# Mutating a minibinder against the Daphnia aladin-like protein

The starting design is a 75-residue minibinder that pairs its second strand with a strand of the target and lays its first helix alongside. The target is an aladin-like protein from Daphnia, possibly a single domain of it. All structures here are modelled, so every effect on binding is a prediction rather than a measurement.

Target sequence: MDGHIQAAAWSPCGTKAIFADSVHLILDCVGKSSSTKASTVVADFTETQSLTEETERFGGLVQDLVWDSRGERLVVIFRTTDYVALFRTLYSPTLSLFPCGVMKGELDEVATTIQFKPDFENGSLLTVGWSSGRIQHVPFYFLPQQLET

Starting design: PSRLERVLERLRKIIDEVRRILNDKDSGLTFEERLERARRLLRKRAPGIPEVESFGVYPDPDETVVDVLFNLRPQ

Folding the sequences together gives this model.
């Protein structure tokens, strides 16, 4: 890994890592000894994006990322935009990231720390540290839909 | 129990109602209609919890999971 790696997050099984390099997230398979080494760009944040409201932009230089203990949700914070972005992760046949939530701090603060608490019922508990020193808890609840019969 | 634990217990009760609305296949409502009912419930109930700053409701594209998050005010 050359260049300016800002952060990394590990899959729950420990076989995969996502690394932040400037505006890119890069998937790498740890412990692979094949003659073909593959690091795959799985997200490109060069241009900011919105989820529902055009003014709620996320993207730019990546500051940090964390993967929840189930390997199903990824949270990313940025140096250049204020929104905390939540993604669903899917492996089929490569890693895909689907934006599924955004959140913002109060005026004039940016997220500096993110962490998931394991073992939260029906979801994950995210904790965000803001530049102001404010600590914020964000419970996420994952509600599966029953199949129609 | 801590203050956070008390808030999480109140949220669990709301989430149980949201889950029932979303999974009520016998209602005759579409997924979008059940989703809108869930959003209305959250808009009605979440203001009753002073620690909740905001919430979001995010279905996945294939409608197999709905994520609900709550932004909690610091204490």
């Amino acid at each position: 890994m050359d260049g300016h790696i800002q952060a990394a997050a590990w899959s729950p099984c420990g076989t995969k890592a996502i690394f932040a390099d400037s505006v890119h997230l890069i998937l790498d398979c740890v412990g692979k000894s094949s003659s073909t080494k593959a690091s795959t760009v799985v997200a490109d944040f060069t241009e900011t994006q919105s989820l529902t409201e055009e003014t709620e932009r996320f993207g730019g230089l990546v500051q940090d990322l964390v993967w929840d203990s189930r390997g199903e949700r990824l949270v990313v914070i940025f140096r250049t935009t204020d929104y905390v972005a939540l993604f669903r992760t899917l492996y089929s046949p490569t890693l895909s990231l689907f934006p599924c939530g955004v959140m913002k701090g109060e005026l004039d603060e940016v997220a500096t720390t993110i962490q998931f608490k394991p073992d939260f019922e029906n979801g994950s508990l995210l904790t965000v540290g803001w530049s102001s020193g404010r600590i914020q808890h964000v419970p996420f609840y994952f509600l599966p839909q029953q199949l129609e019969t | 129990p801590s203050r956070l634990e008390r808030v999480l217990e109140r949220l669990r009760k709301i989430i149980d109602e949201v889950r029932r609305i979303l999974n009520d296949k016998d209602s005759g409502l579409t997924f979008e209609e059940r989703l809108e009912r869930a959003r209305r419930l959250l808009r009605k109930r979440a203001p009753g919890i002073p620690e909740v700053e905001s919430f979001g409701v995010y279905p996945d594209p294939d409608e197999t999971v709905v994520d609900v998050l709550f932004n909690l005010r610091p204490q």

Binder Thr64, Val66, Val68, Phe70 and Leu72 form a ladder of backbone hydrogen bonds with target Gln145, Leu143, Tyr141, Pro139 and His137. Hydrophobic residues of the first helix cover much of the same stretch, while binder Asp67 forms salt bridges with target Arg73 and Arg88.

Each mutant is built on the running best and compared with it. Its mutations, always in the binder, carry forward only if predicted binding improves.

## 1. Val65 to Met

Val65 to Met leaves predicted binding essentially unchanged. Either side chain rests against target Phe142, Leu143 and Pro144, so the extra length finds no new partner. Elsewhere, the links from binder Lys25 to target Gln146 and from binder Asp67 to target Arg88 disappear without a net penalty.

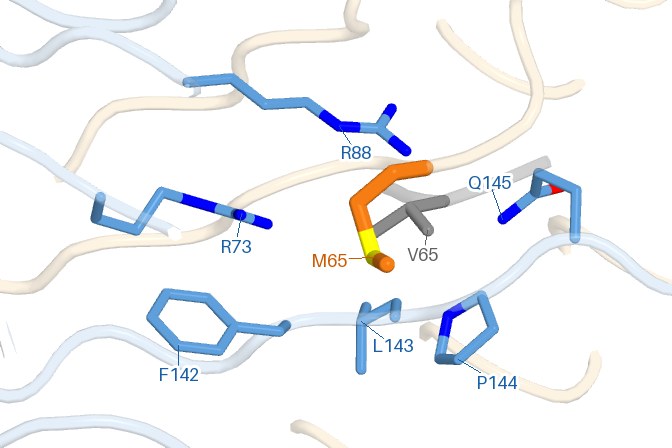
Val65 to Met, with the old side chain gray, the new one orange and target residues, including Phe142, Leu143 and Pro144, blue. The close-ups each come from a single predicted structure, whose polar contacts are dashed; the description keeps to bonds found in a majority of the models.

## 2. Ile15 to Asn

With Ile15 to Asn, predicted affinity decreases. Isoleucine reaches from the first helix to target Tyr141 and Leu143, whereas asparagine keeps only the tyrosine contact. A polar amide probably suits this hydrophobic patch poorly.

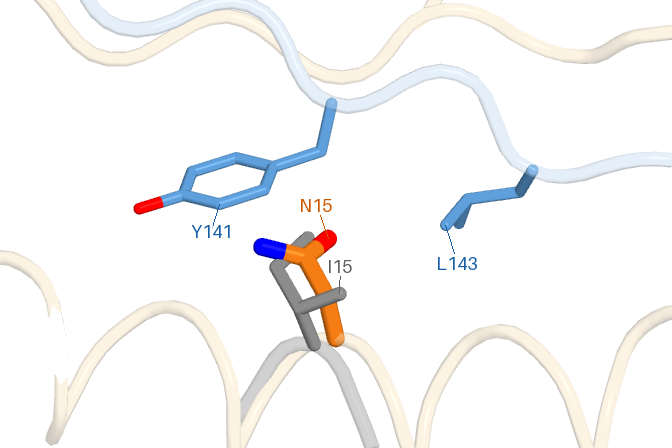
Ile15 to Asn beside target Tyr141 and Leu143.

## 3. Positions 22, 31, 58 and 65

Combining Leu22 to Lys, Phe31 to Leu, Tyr58 to Phe and Val65 to Tyr reduces predicted binding. Binder positions 31, 58 and 65 lose touch with target Gln145, Leu51 and Leu143, respectively, and the hydrogen bonds to target Gln146 vanish. Binder Lys22 gains a bond to the backbone of target Pro144, apparently too little to compensate. No single mutation can be blamed.

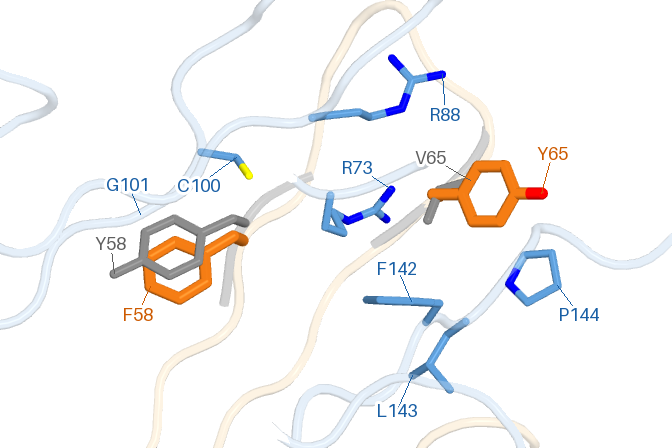
Val65 to Tyr and Tyr58 to Phe, with target Cys100, Gly101 and Phe142 to Pro144.

## 4. Positions 12, 15, 25 and 58

Arg12 to Phe, Ile15 to Ala, Lys25 to Val and Tyr58 to Phe together decrease predicted affinity. Binder Phe12 settles against target Asn122 and Tyr141, but positions 15, 25 and 58 give up target Leu143, Gln146 and Leu51, respectively. The result fits a preference for a bulky hydrophobic residue at position 15 without isolating it.

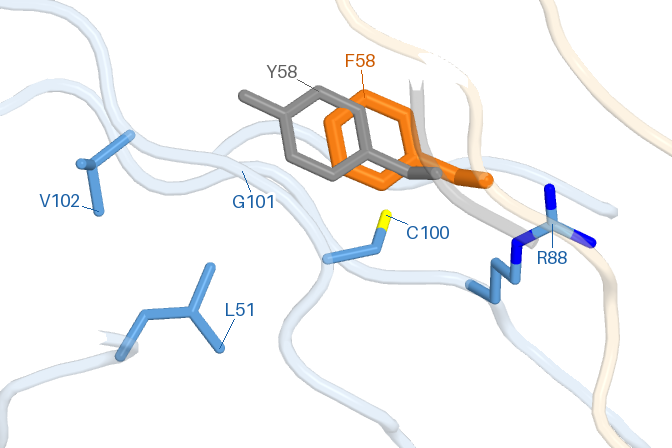
Tyr58 to Phe among target Leu51, Arg88, Cys100 and Gly101.

## 5. Positions 25, 44, 65 and 69

With Lys25 to His, Lys44 to Arg, Val65 to Met and Leu69 to Met, predicted affinity increases, and this mutant becomes the running best. Binder Met65 adds a contact with target Arg88. Binder His25 keeps the hydrogen bond to target Gln146, Met69 stays on target Val138 and Phe140, and binder Arg44 has no lasting target contact. Flexible methionines may fit this surface more closely, but Met65 alone made no difference, so the credit belongs to the set.

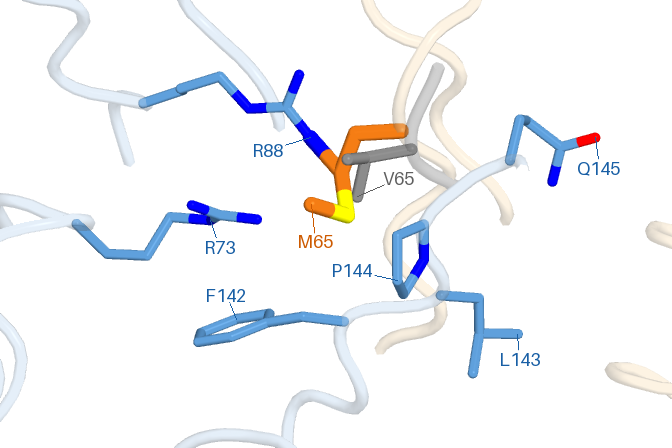
Val65 to Met near target Arg88, Phe142, Leu143 and Pro144.

## 6. Val66 to Ile

After Val66 to Ile, predicted affinity stays about level. The contact with target Gln145 goes, but the backbone pairing with target Leu143 survives and may be what matters more here.

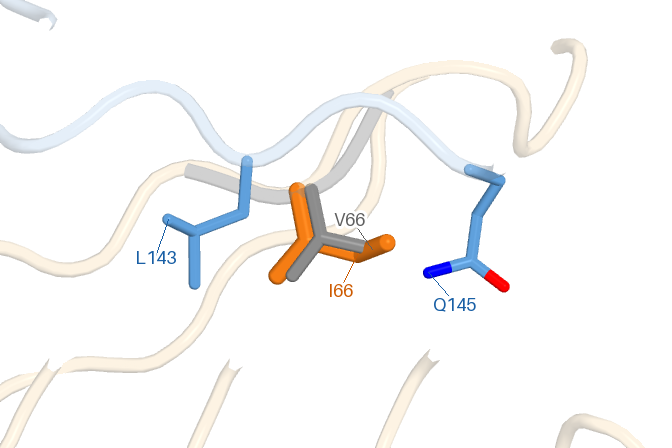
Val66 to Ile next to target Leu143 and Gln145.

## 7. Glu63 to Thr

Glu63 to Thr reduces predicted binding. This loop glutamate only grazes target Gln145, and threonine makes no stable contact, while other binder residues gain packing against that glutamine. The contacts do not explain the decrease.

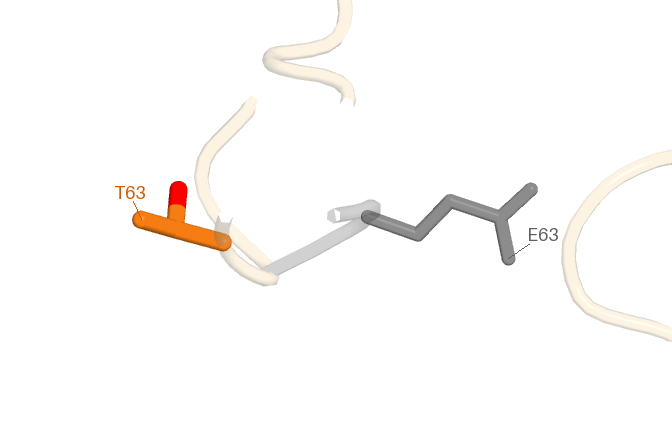
Glu63 to Thr, with the old binder overlaid on the new pose and no target residue close enough to draw.

## 8. Positions 9, 26, 46 and 49

Glu9 to Met, Asp26 to Pro, Ala46 to Leu and Ile49 to Val leave predicted binding much as it was. None of these positions engages the target before or after. New salt bridges from binder Arg12 and Arg34 to target Glu121 and Glu148 bring no evident benefit.

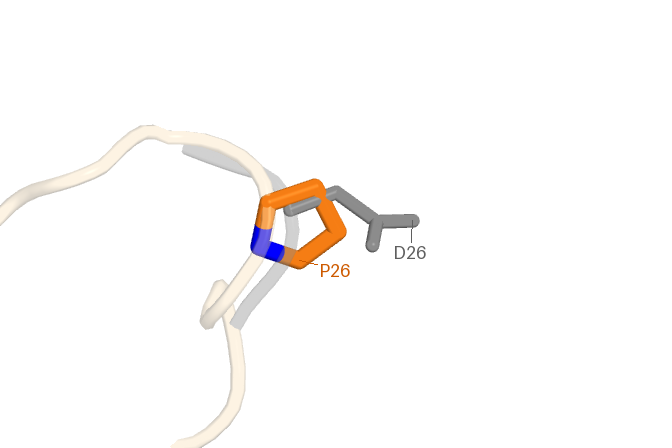
Asp26 to Pro, with the old binder superimposed on the new pose and no target residue in range.

## 9. Phe70 to Tyr

With Phe70 to Tyr, predicted affinity decreases sharply. Both rings lie against target Pro139 and Tyr141, and the backbone pairing persists, so the contacts alone give no reason. One inference is that the added hydroxyl lands in a tight, nonpolar space without a hydrogen-bond partner.

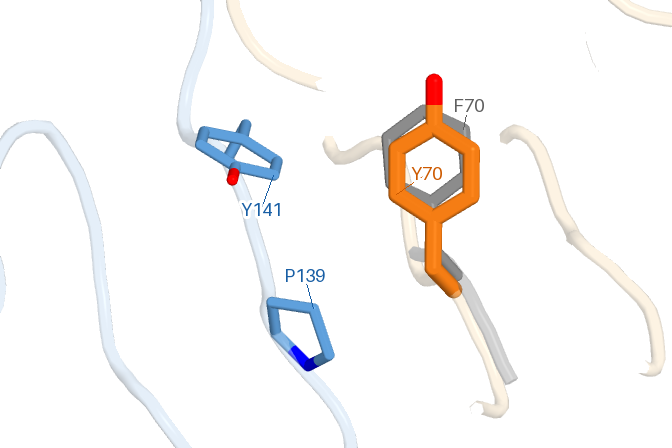
Phe70 to Tyr against target Pro139 and Tyr141.

## 10. Positions 12, 58, 70 and 72

Arg12 to Ala, Tyr58 to Val, Phe70 to Tyr and Leu72 to Lys greatly reduce predicted binding. The mutant cannot be placed reliably on the target, so its contacts are unknown. Binder Tyr70 may be enough to account for this, though a charge where binder Leu72 covered target His137 and Pro139 could add to the cost.

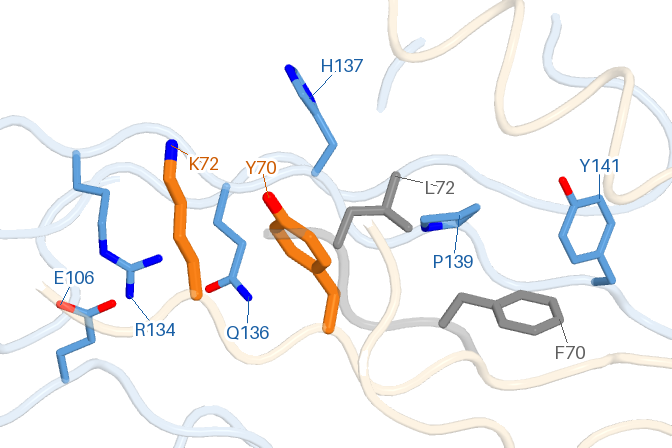
Phe70 to Tyr and Leu72 to Lys, laid onto the earlier design's pose near target His137, Pro139 and Tyr141.

## 11. Pro61 to Glu

For Pro61 to Glu, predicted binding is effectively unchanged. Neither residue holds onto the target from this loop. Nearby, target Arg88 trades a salt bridge with binder Asp60 for a hydrogen bond to the backbone of binder Tyr58.

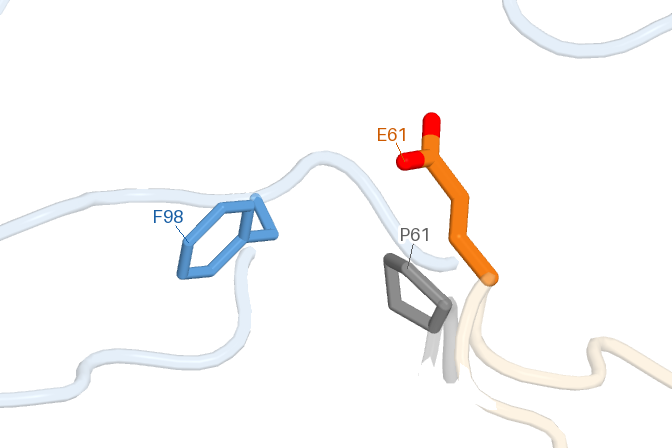
Pro61 to Glu with target Phe98.

## 12. Leu22 to Val

Leu22 to Val makes little difference to predicted affinity. The shorter helix residue leaves target Leu143, and its backbone bonds to target Gln145. Binder Arg19 now leans on that leucine, perhaps replacing the lost packing.

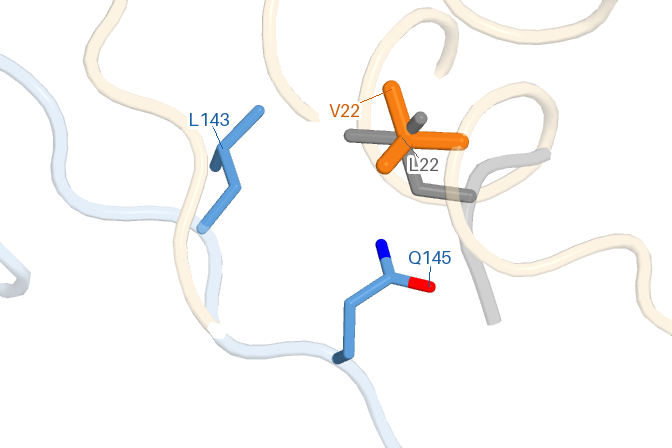
Leu22 to Val beside target Leu143 and Gln145.

## 13. Positions 18, 26, 63 and 70

When Val18 to Ala, Asp26 to Leu, Glu63 to Phe and Phe70 to Leu are combined, predicted binding is reduced. Binder Ala18 scarcely reaches target Leu143, which valine rested on, while Leu70 keeps the ring's partners. Positions 26 and 63 still make little or no contact. Thinner hydrophobic packing is a plausible cause, but so is losing binder Glu63, as in mutant 7.

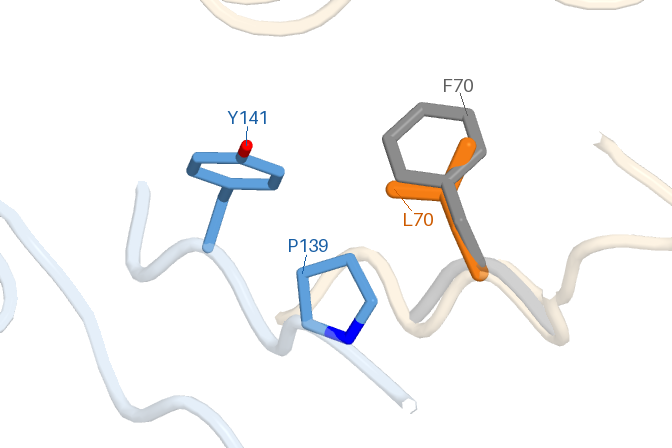
Phe70 to Leu with target Pro139 and Tyr141.

## 14. Positions 11, 66, 70 and 72

Leu11 to Phe, Val66 to Gly, Phe70 to Leu and Leu72 to Ile bring a large decrease in predicted affinity. No trustworthy bound arrangement emerges. The original residues all touch the target stretch from His137 to Gln145. Glycine may loosen the pairing strand and the other changes disturb its packing, but their effects cannot be separated.

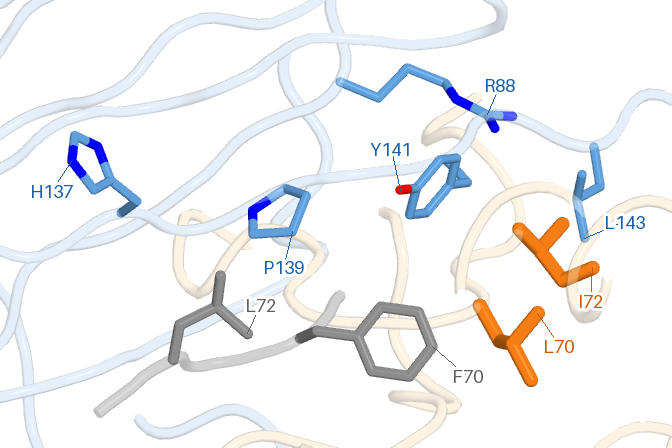
Phe70 to Leu and Leu72 to Ile, placed on the earlier design's pose near target His137, Pro139 and Tyr141.

## 15. Leu22 to Gly

Leu22 to Gly decreases predicted affinity. The position loses target Leu143, and binder Asn23 and His25 lose their hydrogen bonds to the backbone of target Gln146. Valine gave up the same leucine contact harmlessly, so the likelier cause is that glycine loosens the helix end that positions those bonds.

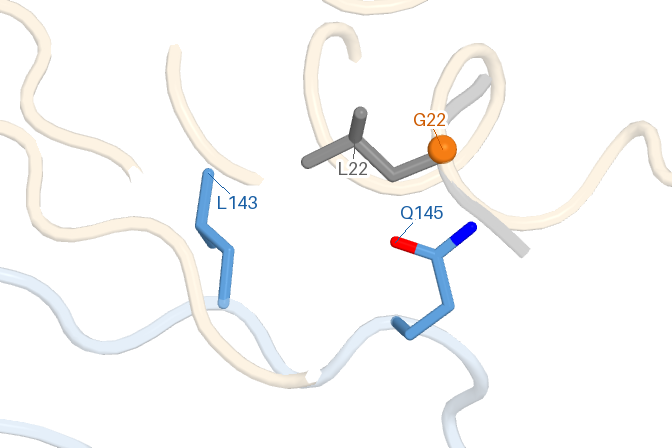
Leu22 to Gly near target Leu143 and Gln145.

## 16. Asp60 to Ser

With Asp60 to Ser, predicted affinity holds roughly steady. Aspartate forms a salt bridge with target Arg88, which serine merely brushes. This loop charge pair seems dispensable, perhaps because water competes for both partners.

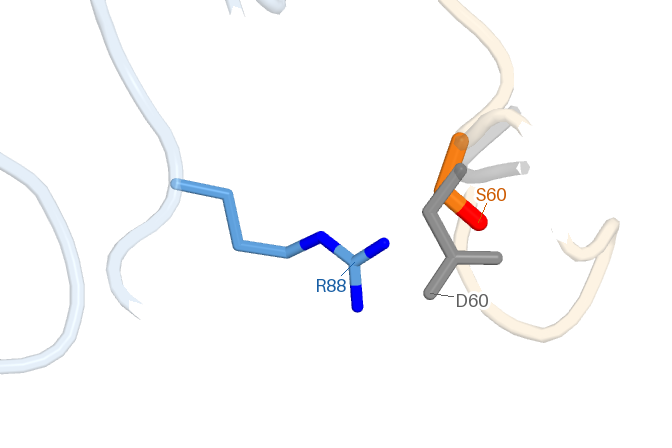
Asp60 to Ser next to target Arg88.

## 17. Asn71 to Val

Asn71 to Val improves predicted binding and joins the running best. Asparagine only skims the target, whereas valine sits against target Met103. Binder Glu53 also gains a hydrogen bond to target Gln136, and binder Pro74 packs against the same residue. Valine is hydrophobic and favors strands, so it may both cover the methionine and steady the pairing.

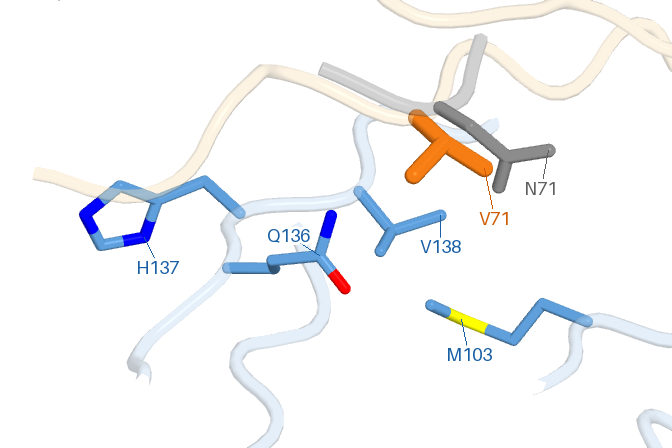
Asn71 to Val among target Met103, Gln136, His137 and Val138.

## 18. Positions 11, 22, 67 and 69

With Leu11 to Ala, Leu22 to Tyr, Asp67 to Trp and Met69 to Ala, predicted affinity decreases. Binder Trp67 gains packing on target Leu86, Cys100 and Phe140 but forfeits the salt bridge to target Arg73. Binder Ala69 loses target Val138, and although Tyr22 meets target Leu143 and Pro144, the hydrogen bonds to target Gln146 disappear. The added bulk apparently cannot offset these combined losses.

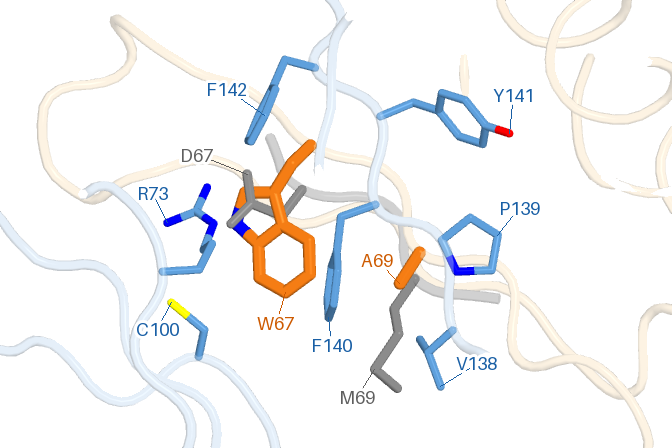
Asp67 to Trp and Met69 to Ala, with target Arg73, Cys100, Val138, Phe140 and Phe142.

## The resulting design

Mutant 17 is the best overall, with higher predicted affinity than the start and a confidently modelled interface. It carries Lys25 to His, Lys44 to Arg, Val65 to Met, Leu69 to Met and Asn71 to Val.

Final sequence: PSRLERVLERLRKIIDEVRRILNDHDSGLTFEERLERARRLLRRRAPGIPEVESFGVYPDPDETMVDVMFVLRPQ

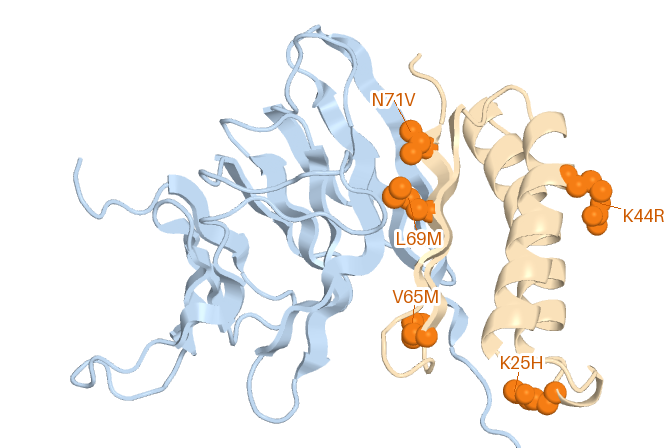
The final complex, with the target pale blue, the binder pale orange and side chains that differ from the start as orange spheres.

## What this target wants from a binder

The predictions favor backbone pairing between binder residues 64 to 72 and target His137 to Gln145, supported by mostly hydrophobic side chains. The clearest preferences are binder Phe70 against target Pro139 and Tyr141, and binder Val71 against target Met103. Binder Met65, Met69, Leu72 and the Asp67 salt bridge to target Arg73 are supported only by combined mutations.

On the binder's first helix, the models favor a sizeable hydrophobic residue at position 15 and accept leucine or valine at 22, with positions 23 and 25 bonding to target Gln146. Binder positions 60, 61 and 66 tolerate the single changes tried.

The predictions argue most strongly against tyrosine at binder position 70, and also against asparagine at 15, glycine at 22 and, for unclear reasons, threonine in place of Glu63.